# An antibody Fv against a Pseudomonas helix-turn-helix protein

The binder covered a protruding loop of a Pseudomonas helix-turn-helix protein, the helices on either side of it, and a patch near the N-terminus. This surface mixed hydrophobic side chains, exposed backbone and acidic residues. All structures and binding effects here are computed estimates that await experimental confirmation.

Target sequence: MDVKQAFGIALRNARKRQKLTQEDFSIVSSRTYLSCLERGTKAVSLEKVVELTERLGIHPLALIVETFLVIDPGLDLEQLVDSVKSEMKKPS

Starting design: VH: QVQLVESGGGLVQPGGSLRLSCAASGFTFSDYGMSWVRQAPGKGLEWVSAIRNDLGVTYYADSVKGRFTISRDNSKNTLYLQMNSLRAEDTAVYYCARIQYDSNSGSYFDVWGQGTLVTVSS VL: QSALTQPASVSGSPGQSITISCTGTSSVVGAIDYASWYQQHPGKAPKLMIYGVNKRPSGVSNRFSGSKSGNTASLTISGLQAGDEADYYCSSKSYFGSSFVFGTGTKVEIK

This is the structural model for those sequences.
């Protein structure tokens, strides 16, 4: 799967963990648009991620992190966090 | 000590179904993503499917999507492949493989089973 | 059709060095940075020899080395021995994709 499909899975998982339907998002985004995002047929902007995660009650990074965990079948959260920490310690 | 053992292969007619199992031992099964890789007689390796250890996410090659279902039971340290609507081109040795990850290397298959033969023939 | 192309066979004499190439198509450009290599003897399971282009797992001889240049990964076997006679497969996964791809495979022959 590609990044759009992985984001769609992460969004659906996050929505279902909060026990929300696609209709519960209708004020923030149309149901048709949410369905496209969850199926991975449309790209998402960082601004839209902020809007969606505000409705979900989670930090935007939680959705982005899960997206990249989905992309890589062998990657877990601890490994991803360690990689980010390592990169941020590199001198400019 | 780290070991993967496949079972469930056999002879089946086209259109039939078969379920493969892979028993894992010597490591914490629930910490690893897992994969099925197949090899037709006299041919190369072909990736078939993968499953994460978490998040409920599965992955399929286009050639098997809709016909095969990968699953796992972490309480039994067992990986499964349910194969439906089998075709002659599905004839292969099916290997179970453990997915390993390294931040500078990506994902790769560090442990393999010995394989189980599936023959789809009239 | 594989997106990773290898020569069908490579041969060498005992003690020589040989190199097996693995070239990606445009769909796997950049994925070569994550190449892994698998050795398979007849009737046996594949065995990981190299990961991350050039890293050896514990227990793999330092006669096996990996490199890359452009969109081509290479496996080099130095000091060829009879036990090196096998099929060799490269593999890669797109950095932002979830599908794995195996190369077409190379038979190594000792003459």
């Amino acid at each position: 799967m590609d990044v759009k499909q992985a984001f769609g899975i992460a969004l659906r998982n996050a929505r279902k963990r909060q026990k929300l339907t696609q209709e519960d998002f209708s004020i923030v985004s149309s149901r048709t648009y949410l369905s496209c995002l969850e199926r991975g047929t449309k790209a998402v902007s960082l601004e839209k991620v902020v809007e969606l995660t505000e409705r979900l009650g989670i930090h935007p990074l939680a959705l982005i992190v899960e997206t990249f965990l989905v992309i890589d079948p062998g990657l877990d959260l601890e490994q991803l966090v360690d990689s980010v920490k390592s990169e941020m310690k590199k001198p400019s | 000590q780290v070991q993967l053992v496949e079972s469930g292969g056999g002879l089946v007619q086209p259109g039939g179904s078969l379920r493969l199992s892979c028993a894992a031992s010597g490591f914490t099964f629930s910490d690893y993503g897992m994969s099925w890789v197949r090899q037709a007689p006299g041919k190369g390796l072909e990736w078939v499917s993968a499953i994460r250890n978490d998040l409920g996410v599965t992955y399929y090659a286009d050639s098997v999507k809709g016909r095969f279902t990968i699953s796992r039971d972490n309480s039994k340290n067992t990986l499964y492949l349910q194969m439906n609507s089998l075709r002659a081109e599905d004839t292969a040795v099916y290997y179970c493989a453990r997915i390993q990850y390294d931040s500078n290397s990506g994902s790769y298959f560090d442990v393999w089973g010995q394989g189980t033969l599936v023959t789809v023939s009239s | 059709q594989s997106a990773l192309t290898q020569p069908a066979s490579v041969s060498g004499s005992p003690g020589q060095s040989i190199t097996i190439s693995c070239t990606g198509t445009s769909s796997v450009v950049g994925a070569i940075d994550y190449a892994s290599w698998y050795q398979q003897h007849p009737g046996k399971a594949p065995k990981l020899m190299i990961y991350g282009v050039n890293k050896r797992p514990s227990g793999v001889s330092n006669r096996f080395s990996g490199s890359k240049s452009g969109n081509t990964a290479s496996l080099t076997i130095s000091g060829l021995q009879a036990g090196d006679e096998a099929d060799y497969y490269c593999s890669s996964k797109s950095y932002f994709g979830s599908s794995f791809v195996f190369g077409t495979g190379t038979k190594v022959e000792i003459k």

HC and LC mark the binder's heavy and light chains, each numbered sequentially. Every variant was built on, and compared with, the best design so far.

## Around target P73

Computed scoring placed LC K93S far below the starting design. This CDR-L3 lysine had only grazed target I71, D72 and P73, yet the serine variant had no reliable docked position. Such light contacts did not explain the drop, though the long side chain may have filled useful space.

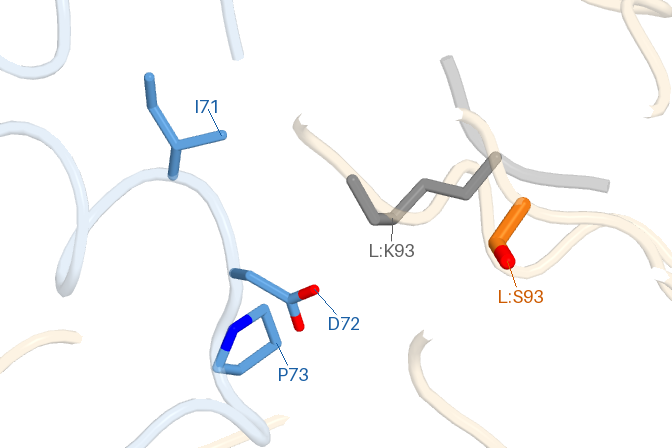
LC K93S near target I71, D72 and P73, with the old side chain gray, the new one orange and target residues blue. Only one of the repeated predictions is pictured each time, with dashes for its possible hydrogen bonds; the text counts only contacts that most of the models share.

Put simply, HC Y59I + HC Y101W + LC S98N was predicted to make the binder stick far less tightly. HC Y59 in CDR-H2 had lain against target M1 and P73 and hydrogen-bonded to the V70 backbone. HC Y101 in CDR-H3 had covered target D72, G74, L75 and Q79, while LC S98 had bonded to the target I71 backbone. No convincing complex emerged, and the three changes could not be separated.

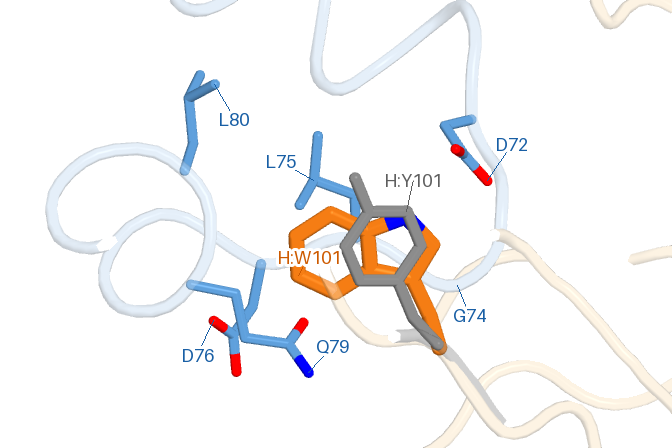
HC Y101W near target D72, G74, L75 and Q79, overlaid on the earlier pose.

Predicted binding after HC R52W deteriorated sharply. This CDR-H2 arginine had hydrogen-bonded to the backbone of target L69, D72 and L75 and rested against L69 and P73. Tryptophan cannot reproduce that fan of hydrogen-bond donors, which probably explained the loss of a defined pose.

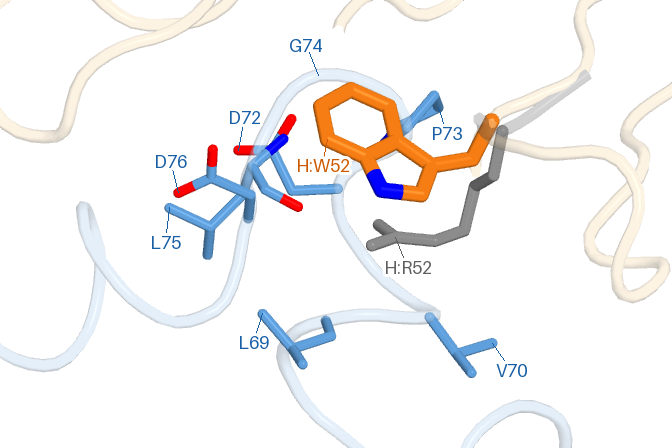
HC R52W near target L69, D72 and L75, overlaid on the earlier pose.

The modelling ranked HC Y59R + HC Y101A + LC F100G far below the best design so far. Three aromatic rings disappeared together, including that of LC F100, which had leaned on target P73. Rings stack well against proline and exposed peptide bonds, so lost packing plausibly left the complex unsettled.

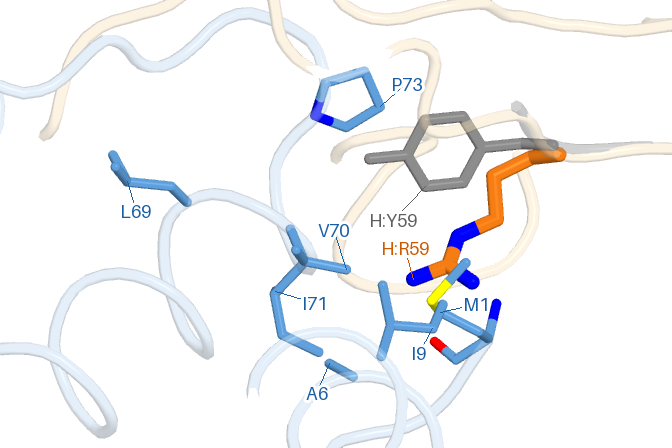
HC Y59R near target M1, V70 and P73, overlaid on the earlier pose.

LC G97T was expected to leave the binder sticking about as before. Both glycine and threonine only brushed target M1 and I71, although LC K93 now settled against target P73. This CDR-L3 position apparently had room for a small side chain, but the change was not kept.

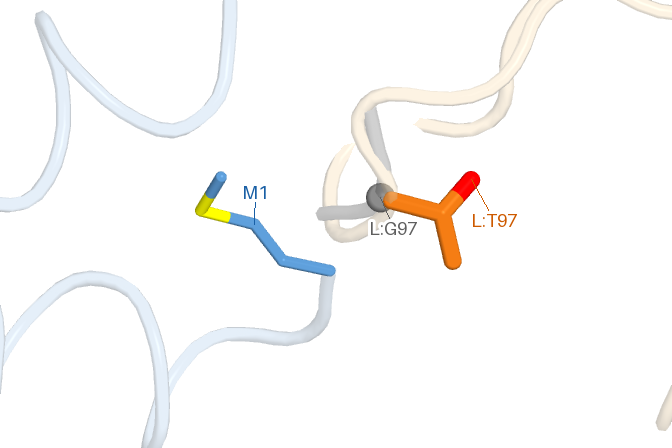
LC G97T near target M1.

Modelled binding after HC Y59Q + LC S98G + LC S99N + LC F100Y fell steeply, with no dependable pose. The variant removed the HC Y59 ring and the LC S98 hydroxyl, and added a hydroxyl to the LC ring beside target P73. LC S99 had made no lasting contact, making the other three changes likelier causes.

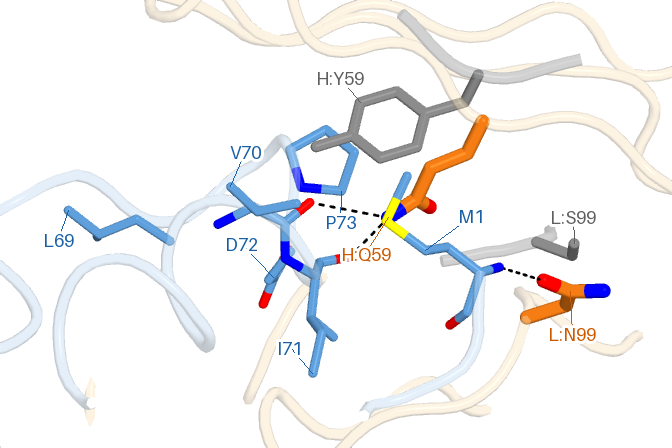
HC Y59Q and LC S99N near target M1, V70, I71 and P73.

## CDR-H2, CDR-H3 and their neighbours

The calculations put HC V57L far below the best design so far. The CDR-H2 valine had sat against target V70, whereas the leucine variant could not be placed reliably. Since both residues are hydrophobic, the difficulty was probably length or branching.

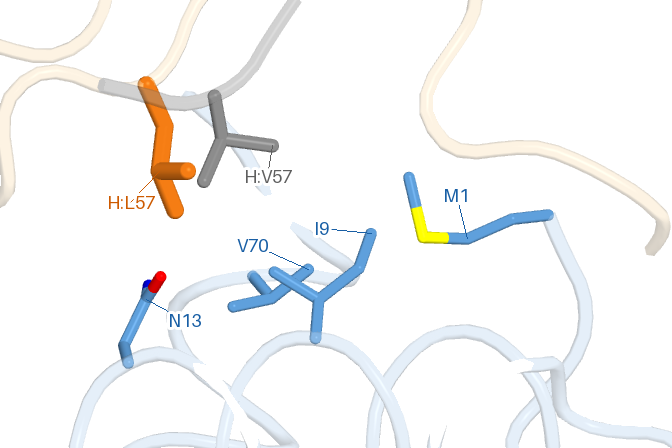
HC V57L near target I9, N13 and V70.

HC Y59G + HC Y101R + HC S107K + LC S98G was predicted to loosen the binder's hold greatly. HC S107 in CDR-H3 had hydrogen-bonded to target D72. Positive charges near that aspartate might seem suitable, but they arrived as two tyrosine rings and two serine hydroxyls were lost, and no credible complex remained.

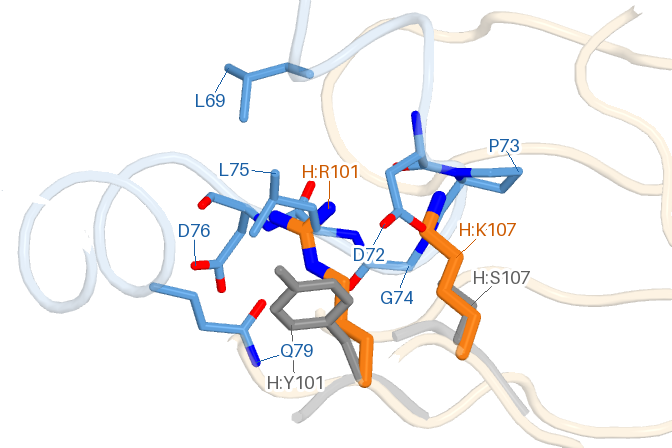
HC Y101R and HC S107K near target D72, G74 and L75, overlaid on the earlier pose.

Computed binding after HC R52K + HC T58N + HC Y59F + HC S103V deteriorated severely, leaving the pose uncertain. HC T58 and HC S103 had only skimmed target M1 and S83, respectively. The other changes looked conservative, but lysine has fewer donors than arginine and phenylalanine lacks tyrosine's hydroxyl. Either could have cost hydrogen bonds to the target backbone.

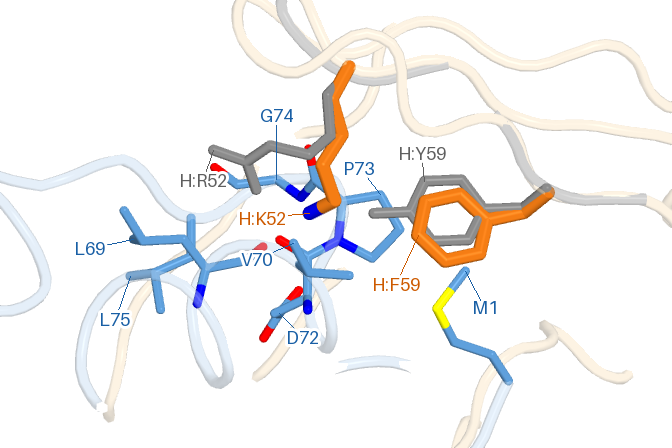
HC R52K and HC Y59F near target L69, V70, D72 and P73, overlaid on the earlier pose.

Computed scoring placed HC Y101F below the best design so far. The ring still covered target D72, G74, L75 and Q79, and the residue's backbone gained a hydrogen bond to Q79. These contacts did not explain the decline, though a wholly nonpolar ring may have been a poorer neighbour for the aspartate.

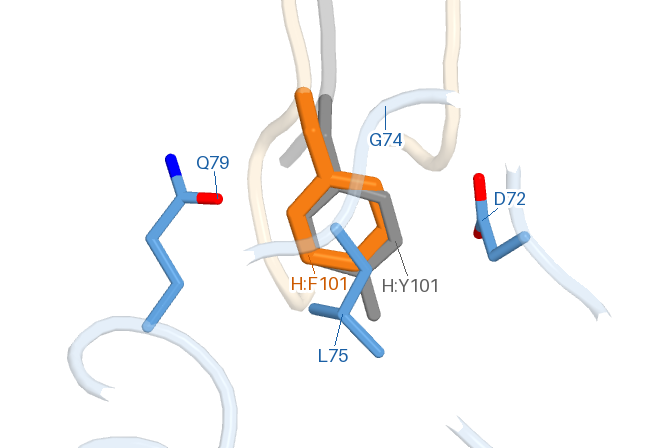
HC Y101F near target D72, G74, L75 and Q79.

Put simply, HC R52L + HC Y59L + LC Y95R + LC F96M was expected to make the binder stick much less tightly. LC Y95 had lightly touched target I71, and LC F96 had rested on target F68. Neither new leucine could supply side-chain hydrogen bonds to the target backbone, a possible reason that no clear pose formed.

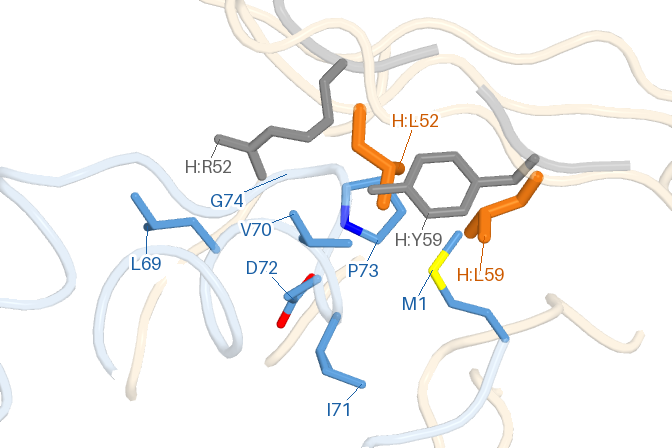
HC R52L and HC Y59L near target L69, V70 and P73, overlaid on the earlier pose.

Predicted binding after HC L55N + HC Y101F + LC F96K + LC G97R dropped sharply. HC L55 had packed against target E66 and L69, with its backbone bonded to N13. The variant put polar or charged groups beside hydrophobic surface and repeated a change that was unfavorable alone. Its docking was too uncertain to apportion blame.

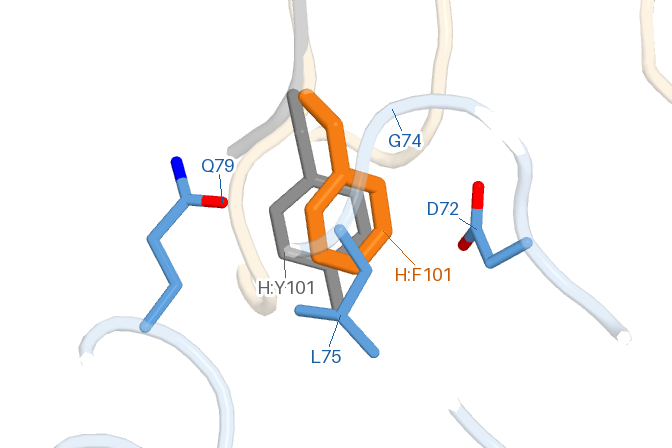
HC Y101F near target D72, G74, L75 and Q79, overlaid on the earlier pose.

The modelling ranked HC N53K above the best design so far, and the change was carried forward. The CDR-H2 asparagine had made no lasting contact, while the longer, positive lysine reached target D76 and formed a salt bridge. HC S107 also gained a hydrogen bond to the target G74 backbone, and LC S98 lost its bond to target I71. The new charge pair was the likeliest source of the gain.

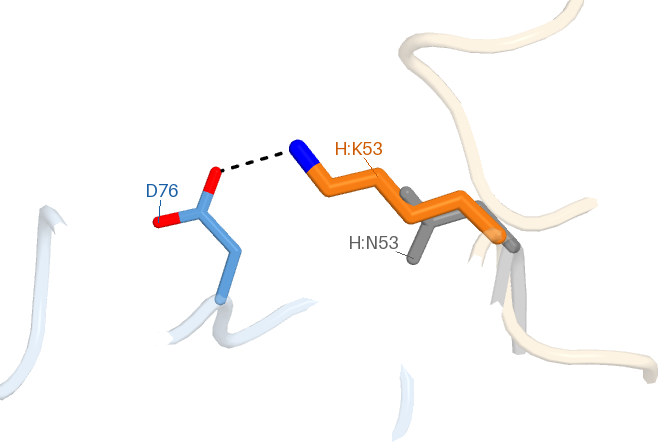
HC N53K near target D76.

HC S107K was predicted to make the binder stick far less tightly. The serine had bonded to target D72 and the G74 backbone, and lysine yielded no trustworthy pose. Despite the complementary charge, this site probably lacked room for a long side chain.

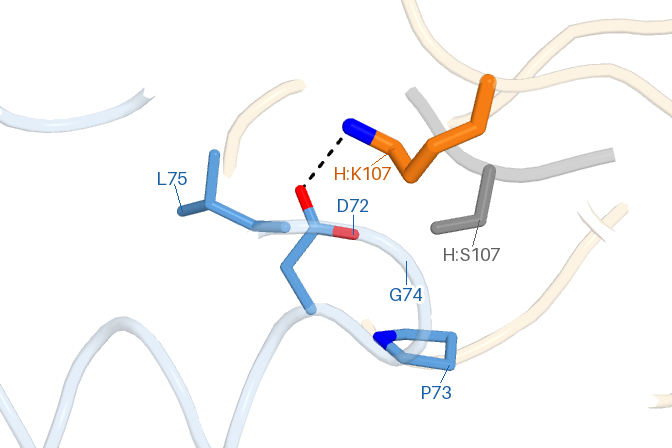
HC S107K near target D72, P73 and G74.

Modelled binding after HC D54F + HC L55E + HC V57D + HC S107R deteriorated greatly, with no settled complex. HC D54 had lacked a steady contact, but the new acids replaced hydrophobic partners of target L69 and V70, one of them close to target E66. Repulsion, buried charge or crowding by the arginine could each have contributed.

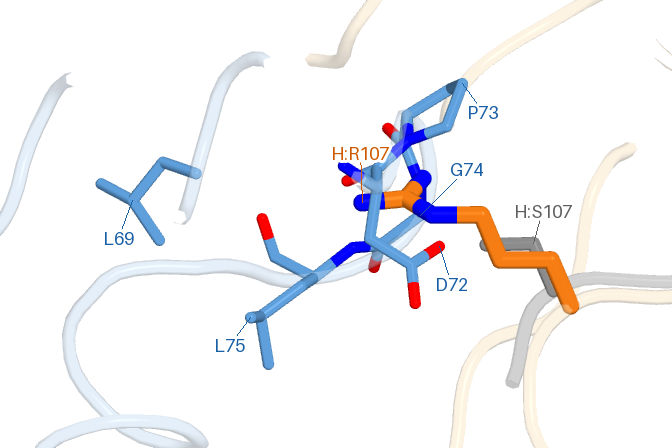
HC S107R near target D72, P73 and G74, overlaid on the earlier pose.

## CDR-L3 and the heavy-chain loops

The calculations placed LC Y95S about level with the best design so far, and it was not kept. Tyrosine had grazed target M1 and D2, while serine grazed only D2. LC S98 gained a backbone-to-backbone hydrogen bond with target M1. The ring seemed dispensable at this edge of the interface.

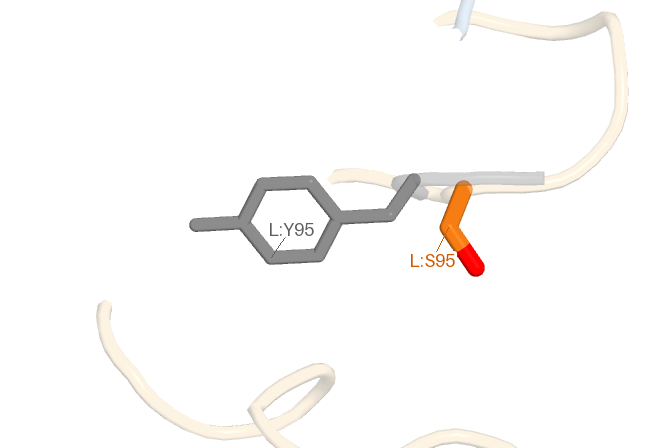
LC Y95S, with no target residue close enough to be drawn.

HC Y101H + LC Y95S + LC F96S + LC G97T was expected to tighten the binder's hold, and all four changes were carried forward. Histidine kept the packing against target G74, L75 and Q79 and hydrogen-bonded to D72, while its backbone bonded to Q79. A polar ring plausibly suited this mixed surface.

The three new LC residues touched the target only lightly, around its N-terminus and I71, and LC F96 had already lacked steady contact. Elsewhere, HC Y59 gained packing against target V70, and LC K93 engaged target D72 and the I71 backbone. LC Y95S and LC G97T had each been about neutral alone, but no variant isolated the source of the gain.

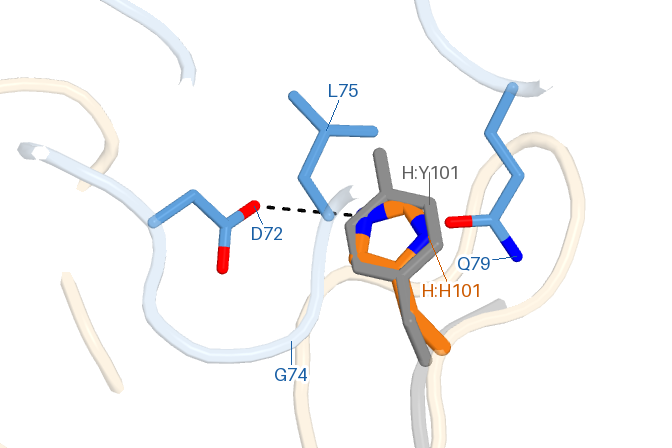
HC Y101H near target D72, G74, L75 and Q79.

Computed binding after HC G33A + HC S103N + LC K93F improved, and the set was kept. The CDR-H1 alanine brushed target P73 and G74, where glycine had made no steady contact. HC N103 reached target Q79, packing against it and bonding to its backbone, which the serine had not done. LC F93 gave up lysine's hydrogen bond but lay across target I71, D72 and P73.

HC A50 and HC I99 also closed onto target P73, and LC T97 bonded to the target M1 backbone. Hydrogen bonds from HC H101 to target D72 and from HC S107 to target G74 were lost, as was LC S98 packing against target I71. Fuller enclosure of the proline may have outweighed these losses, though the credit belonged to the set.

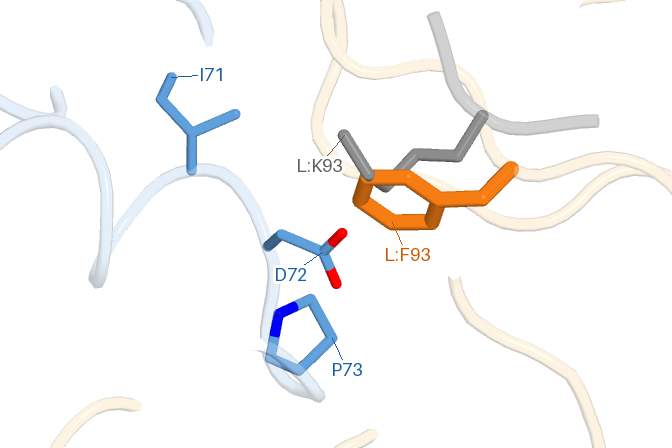
LC K93F near target I71, D72 and P73.

## The complex as a whole

The best design overall carried HC G33A + N53K + Y101H + S103N and LC K93F + Y95S + F96S + G97T. Its predicted binding was far better than at the start, and its interface was confidently modelled.

Final design: VH: QVQLVESGGGLVQPGGSLRLSCAASGFTFSDYAMSWVRQAPGKGLEWVSAIRKDLGVTYYADSVKGRFTISRDNSKNTLYLQMNSLRAEDTAVYYCARIQHDNNSGSYFDVWGQGTLVTVSS VL: QSALTQPASVSGSPGQSITISCTGTSSVVGAIDYASWYQQHPGKAPKLMIYGVNKRPSGVSNRFSGSKSGNTASLTISGLQAGDEADYYCSSFSSSTSSFVFGTGTKVEIK

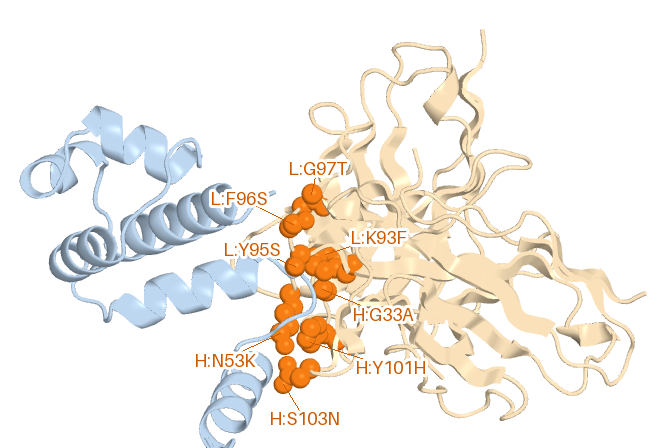
The whole final complex, with the target pale blue, the binder pale orange and changed side chains as orange spheres.

## What this target wants

The predictions favored surrounding target P73 with rings and hydrophobic groups, here HC A50, HC Y59, HC I99, LC F93 and LC F100, while satisfying the nearby backbone with donors from HC R52 and HC Y59. HC L55 and the compact HC V57 covered target L69 and V70.

The two aspartates called for different partners: a long, positive HC K53 for target D76, and a small HC S107 hydroxyl for target D72. The favored design also had a polar ring at HC 101 and an amide at HC 103, both adopted alongside other changes. Small polar residues were tolerated at LC 95 to 97.

The predictions argued against replacing HC R52, lengthening HC V57 or HC S107, shrinking LC 93 to serine, or putting phenylalanine at HC 101. Every variant that replaced HC Y59 also fared poorly, though that change was never tested alone.